Scientist: The target is a phage tail assembly chaperone-like domain-containing protein from Pseudomonas.

Target sequence: MWRDSEIQRISWVRDRHRDQLDMGLKTTLSTEQFKELLKYTQALRDWPQAESFPSIAKRPAGLPWLDAVAQ

Starting nanobody, numbered sequentially along the chain: QVQLVESGGGLVQAGASLRLSCAASGSIDYSPSNIMGWYRQAPGKQRELVAAINLGNVNTNYADSVKGRFTISRDRAKNMVYLQMNSLKPEDTAVYYCNFVEFRRYGFTESWGQGTQVTVSS

Backbone model:
Amino acid sequence: MWRDSEIQRISWVRDRHRDQLDMGLKTTLSTEQFKELLKYTQALRDWPQAESFPSIAKRPAGLPWLDAVAQ
Amino acid sequence: QVQLVESGGGLVQAGASLRLSCAASGSIDYSPSNIMGWYRQAPGKQRELVAAINLGNVNTNYADSVKGRFTISRDRAKNMVYLQMNSLKPEDTAVYYCNFVEFRRYGFTESWGQGTQVTVSS
Repeated sequence: MWRDSEIQRISWVRDRHRDQLDMGLKTTLSTEQFKELLKYTQALRDWPQAESFPSIAKRPAGLPWLDAVAQ
Repeated sequence: QVQLVESGGGLVQAGASLRLSCAASGSIDYSPSNIMGWYRQAPGKQRELVAAINLGNVNTNYADSVKGRFTISRDRAKNMVYLQMNSLKPEDTAVYYCNFVEFRRYGFTESWGQGTQVTVSS
């Protein structure tokens, strides 16, 4: 399903951010981007419970910067 | 596998400058997931981060003890990373290691050079 695939696609970006912090490295994401990523992840988790589910047009909006940093 | 070879170490007097070079071989992606850096280890001490550079966006970070004196840079065409060390102090004496971290979908991998000795006499 799209939602599960999207969560899997972005979960490693969250893990990378945490690993970078633990290693003392400057993180690839800004603090603001990381907050946006967390909010998007939660919206994806909640998506099956939304009144508009499963409308493709009403899916949680993606993050425009995400593909550039999720390489 | 990425292989790293450091050069440019030596014995210098306090106040001198040195430039360390790290030659990378193998496939390196210049993406924001990949970071190169320099660590150092003095006898009897733990290895510590000195400087790191993100290969994709070129953001840098430095240990407080070297800020304003050391500069990390990269040359993508030559597949090289440099550490310019100015105003050297005896406490900078250490083996300096080049490091490459590749962050992937399931964690990260590290590659290390063999190290180059920097000795700063008073």

Colleague: Every structure and every verdict on binding here comes from a prediction, not a measurement.

Scientist: In the binder's CDR3, F108 rests against the target's D19 and M23. What does F108->K do?

Colleague: It gives a far better predicted binder and becomes the template. K108 forms a salt bridge with D19, and the pose shifts. The binder's I35, Y39 and L49 now meet target M23, while hydrogen bonds to target T28 and Q71 disappear. A positive charge probably suits the acidic D19 better than an aromatic ring does.

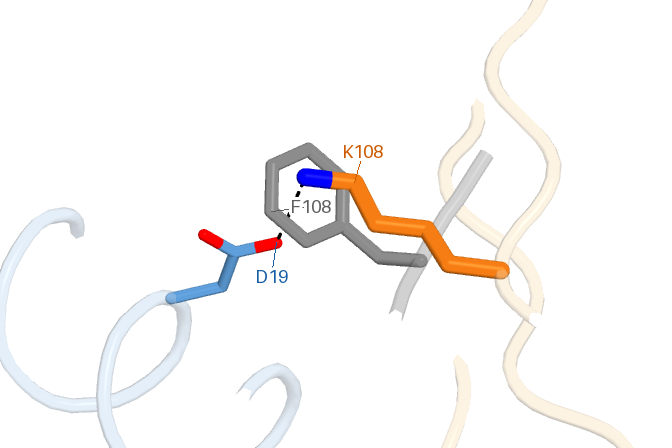
F108->K beside target D19, with the old binder laid onto the new pose and, as in all close-ups, the old side chain gray, the new one orange and target residues blue. In every panel, a dashed line is a polar contact in that particular model; a bond that most other predictions lack is treated as absent in the text.

Scientist: In this pose, CDR3's F103 lies across the target helix at W12, D15, R16 and D19. How about F103->V?

Colleague: The calculation disfavors it. Valine keeps W12 and D15 but cannot reach R16 or D19. The binder's I35 and V101 pick up D19, and its R105 picks up W12, but that apparently doesn't replace a broad ring spanning the helix.

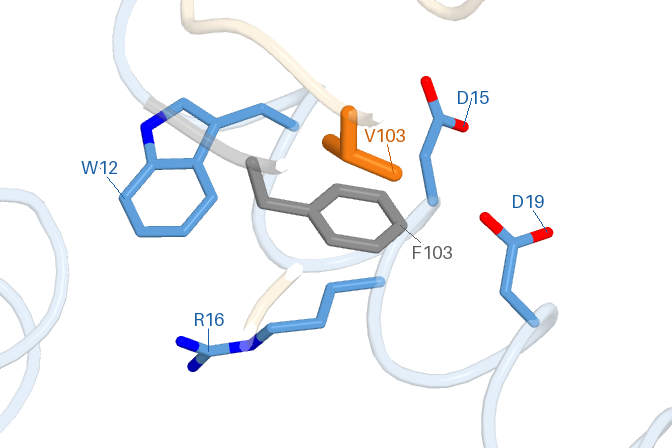
F103->V with target W12, D15, R16 and D19.

Scientist: S33 in CDR1 hydrogen-bonds to target R16, and R104 in CDR3 grazes target W12. What happens with S33->T/R104->F?

Colleague: That mutant is a far poorer predicted binder. It has no reliable placement on the target, so there are no new contacts to interpret, and either substitution could be responsible.

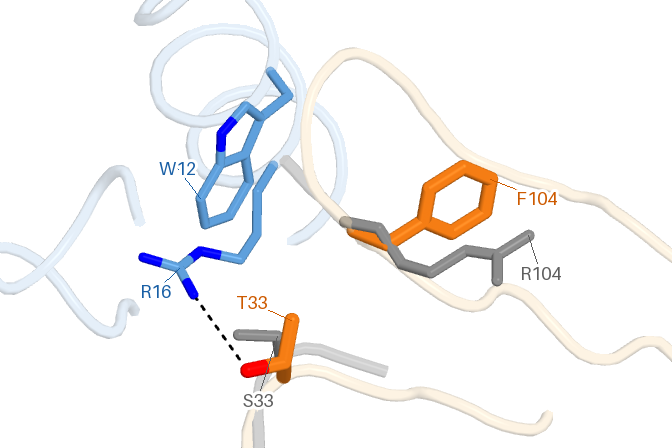
S33->T/R104->F with target W12 and R16.

Scientist: T60 in CDR2 only brushes the target's L25. And T60->Y?

Colleague: Strongly disfavored by the calculation. Tyrosine also just brushes L25, so the contacts don't explain the drop.

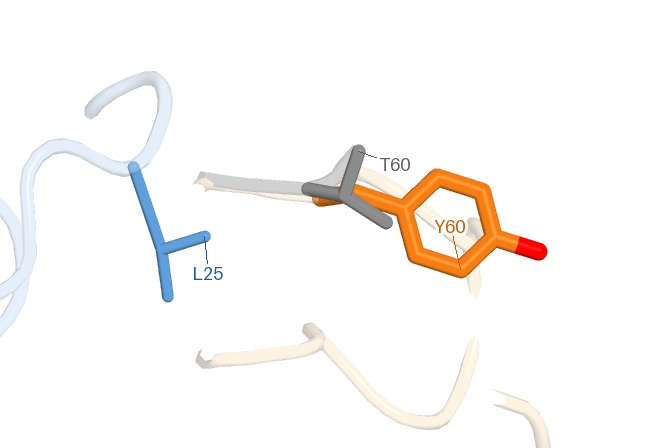
T60->Y with target L25.

Scientist: Its neighbor N59 sits against target K26 and hydrogen-bonds to that residue's backbone. What comes of N59->E?

Colleague: Predicted binding is about the same, and the template keeps asparagine. Glutamate preserves both interactions and also touches target L25. An acid beside a lysine might suggest a salt bridge, but none appears in the model.

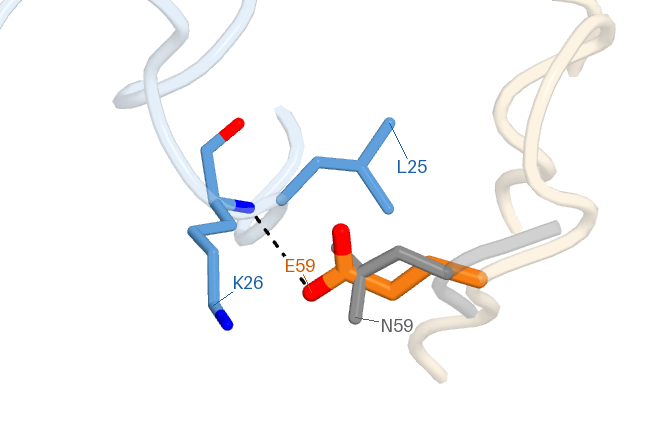
N59->E with target L25 and K26.

Scientist: Back to S33 and its hydrogen bond with target R16. How does S33->G fare?

Colleague: It is a poorer predicted binder. Glycine has no hydroxyl to offer and only skims target R16 and Q20. The missing hydrogen bond is the likely cost, though extra loop flexibility could contribute.

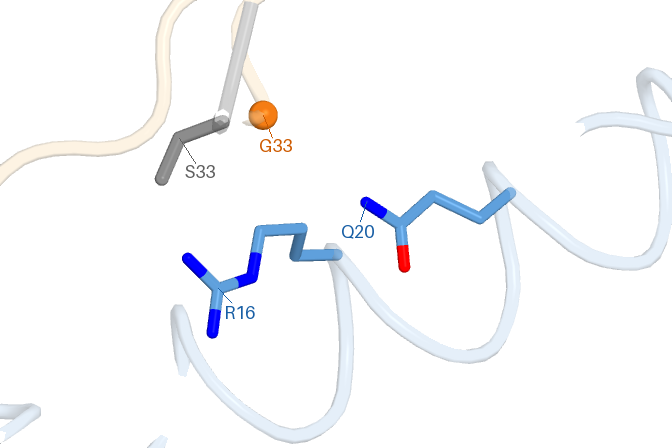
S33->G with target R16 and Q20.

Scientist: What about S33->T/T109->R? Serine has that bond to R16, while T109 in CDR3 makes no lasting contact with the target.

Colleague: The calculation disfavors the pair heavily. T33 leans on R16 without the hydrogen bond, despite having a hydroxyl, and R109 stays clear of the target. Threonine's extra methyl may spoil the geometry. Both mutants containing it fare badly, but each carries another substitution, so its role remains uncertain.

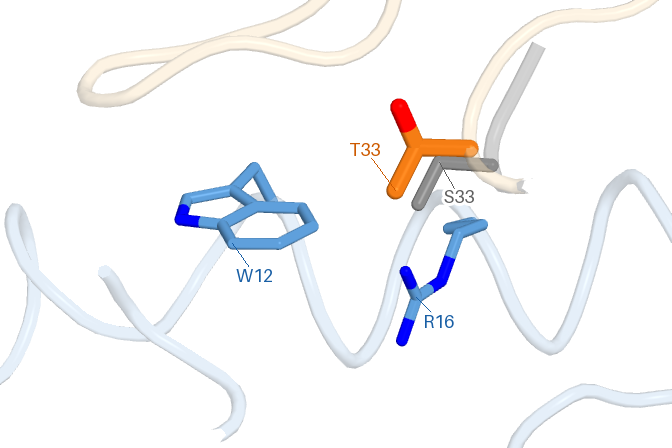
S33->T with target W12 and R16.

Scientist: I35 in CDR1 touches the target's M23 and L25. What does I35->L change?

Colleague: This one is favored by the calculation and becomes the template. Leucine keeps M23 and trades L25 for D19 and Q20 on the target helix, while the binder's Y39 loses touch with M23. The two side chains are the same size, so shape is the likely explanation: leucine branches farther from the backbone and may fit the helix better.

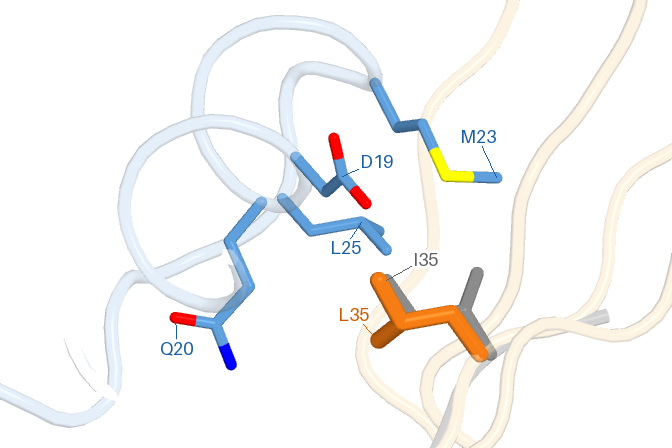
I35->L with target D19, Q20, M23 and L25.

Scientist: In CDR3, R104 grazes target W12, and R105 is only lightly in touch with target R9, W12 and A70. What about R104->G/R105->Y?

Colleague: The calculation is essentially indifferent, so neither is kept. The backbone of G104 hydrogen-bonds to W12, Y105 skims W12 and Q71, and the binder's Y106 leaves target Q8 and R9. Gains and losses may cancel, but this mutant can't separate them.

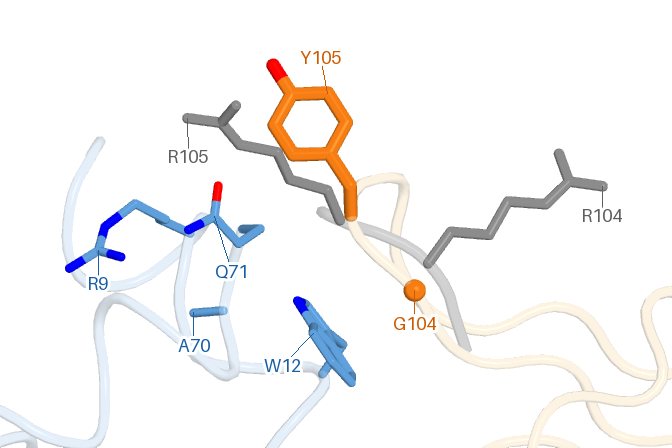
R104->G/R105->Y with target R9, W12, A70 and Q71.

Scientist: With L35 in the template, N59 still lies against target K26 and bonds to its backbone. How does N59->E do here?

Colleague: Again, predicted binding hardly moves, and N59 stays. Glutamate retains the backbone bond and adds L25, as before. A bond to the target's backbone doesn't require a charge, which may be why either residue serves.

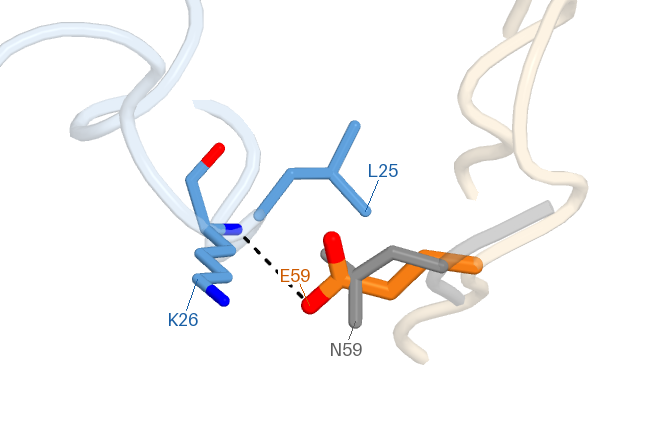
N59->E with target L25 and K26.

Scientist: And S33->W, at the serine that hydrogen-bonds to target R16?

Colleague: A much poorer predicted binder. Tryptophan rests against R16 with no hydrogen bond, and the binder's L35 gains contact with target L25. Glycine, threonine and tryptophan all lose that bond, which suggests the site needs a small, well-aimed polar group more than added surface.

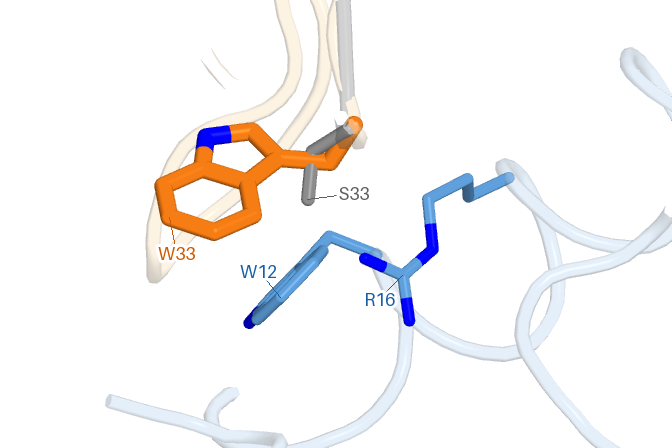
S33->W with target W12 and R16.

Scientist: In CDR1, P32 skims target Q20 and T28, and L35 sits against D19, Q20 and M23. What is the result of P32->G/L35->W?

Colleague: It is disfavored by the calculation. The pose shifts, with W35 lying on target L25 and K26 and G32 making no steady contact. The binder's Y39, L49 and T60 find new contacts along M23 to K26, but S33 loses R16, and L49 and A52 lose M23. Tryptophan may be too large for leucine's place, although removing proline could also loosen the loop.

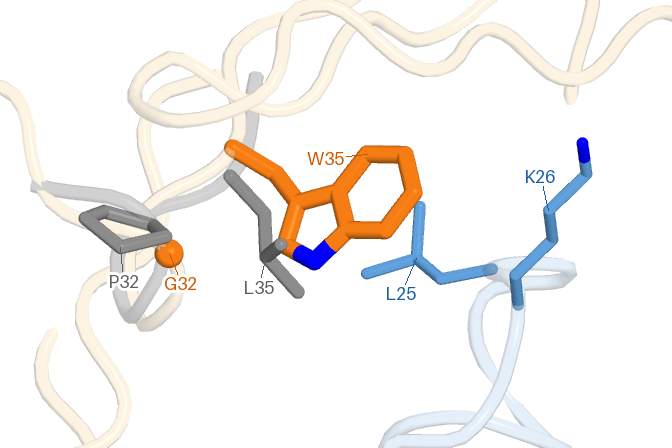
P32->G/L35->W with target L25 and K26, the old binder laid onto the new pose.

Scientist: K108 holds the salt bridge to target D19. What does the calculation make of K108->H?

Colleague: It disfavors it strongly and finds no dependable pose. Histidine is shorter than lysine and mostly uncharged at neutral pH, so it probably cannot sustain the bridge. That fits the weaker prediction with phenylalanine here too.

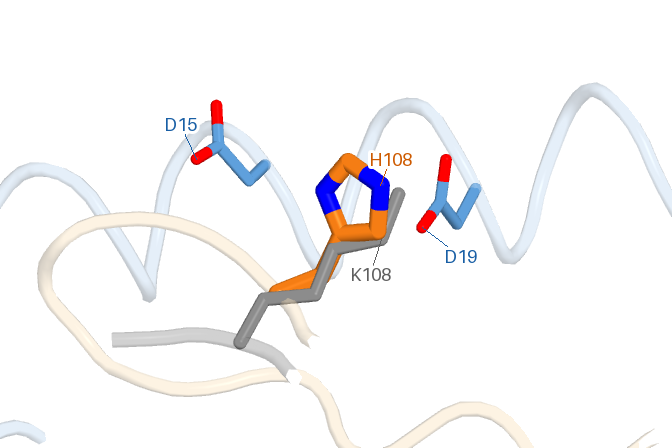
K108->H with target D15 and D19, the mutant laid onto the template's pose.

Scientist: V58 in CDR2 has no steady partner on the target, and R104 grazes W12. How about V58->G/R104->G?

Colleague: That is a better predicted binder, and both substitutions enter the template. G58 makes no steady contact either, while the backbone of G104 hydrogen-bonds to W12. The binder's R105 settles against target Q71, and Y106 leaves Q8 and R9. Glycine may let CDR3 bend toward W12, but the same bond appeared alongside Y105 with no net gain, and an indirect effect of G58 can't be excluded.

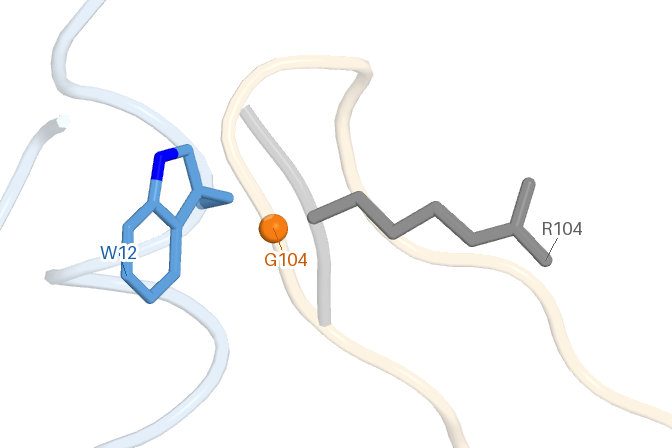
R104->G with target W12.

Scientist: A52 in CDR2 nestles against target M23 and L25, and G104 now has its backbone bond to W12. What follows from A52->R/G104->P?

Colleague: Predicted binding is far poorer, with no trustworthy pose. Arginine could crowd a snug hydrophobic spot, while proline restricts the backbone and lacks an amide hydrogen to donate. Either or both might be the cause.

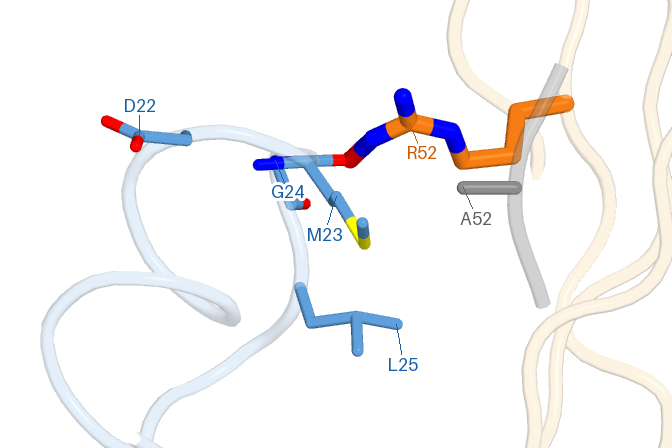
A52->R with target D22, M23, G24 and L25.

Scientist: G107 in CDR3 is just within reach of target W12. And G107->I?

Colleague: The calculation disfavors it. Isoleucine still only grazes W12. The binder's Y106 regains target R9, but G104 loses its bond to W12 and R105 loses Q71. A branched side chain probably reshapes the loop, disturbing its neighbors' contacts.

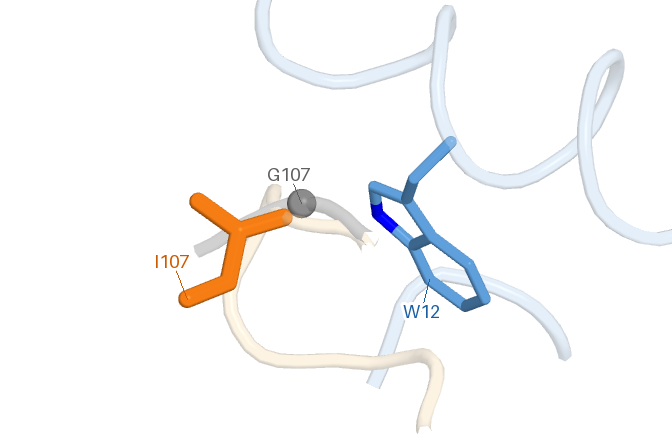
G107->I with target W12.

Scientist: What about G104->A, at the glycine whose backbone bonds to target W12?

Colleague: It is a poorer predicted binder. Alanine merely brushes W12, and the hydrogen bond is gone. Arginine lacked that bond as well, so it seems to depend on a backbone shape or close approach that glycine allows and even a methyl group hinders.

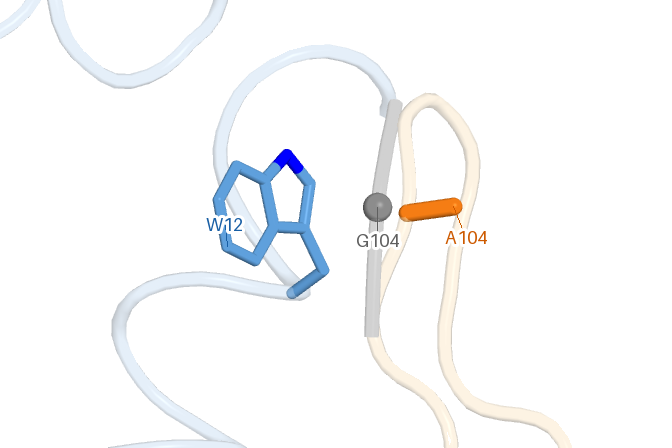
G104->A with target W12.

Scientist: Which design comes out best overall?

Colleague: The one carrying I35->L/V58->G/R104->G/F108->K. It is a far better predicted binder than the starting nanobody, and its modelled interface is moderately confident.

Its sequence is: QVQLVESGGGLVQAGASLRLSCAASGSIDYSPSNLMGWYRQAPGKQRELVAAINLGNGNTNYADSVKGRFTISRDRAKNMVYLQMNSLKPEDTAVYYCNFVEFGRYGKTESWGQGTQVTVSS

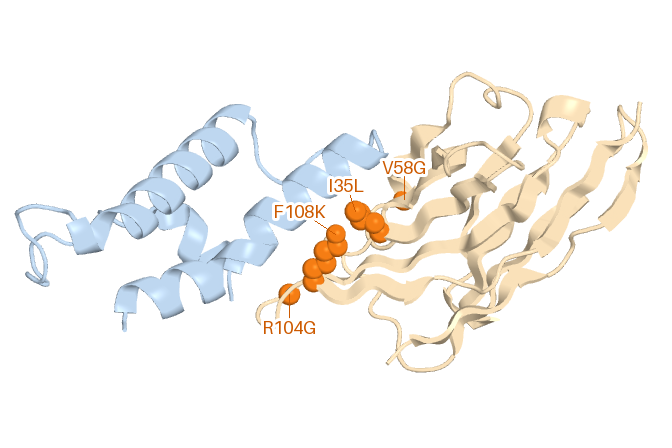
The whole final complex, with the target pale blue, the binder pale orange and the side chains that differ from the start shown as orange spheres.

Scientist: So what does this target want from a binder?

Colleague: The predictions favor covering its helix from W12 to M23 and the loop just beyond. On the binder, they favor a long, positive lysine at 108 to pair with target D19, a broad ring at 103 across W12, D15, R16 and D19, and serine at 33 to hydrogen-bond with R16. Leucine at 35 fits against D19, Q20 and M23, with the binder's L49 and A52 adding hydrophobic contact around M23. Glycine is preferred at 104, where the backbone bonds to W12, and at 107 nearby. Position 59 accepts asparagine or glutamate for its bond to the backbone of target K26.

The predictions weigh against losing the charge at 108, shrinking 103, replacing S33, adding side chains at those CDR3 glycines, or putting tyrosine at 60. Tryptophan at 35 and arginine at 52 are also suspect, though each appears only alongside another substitution.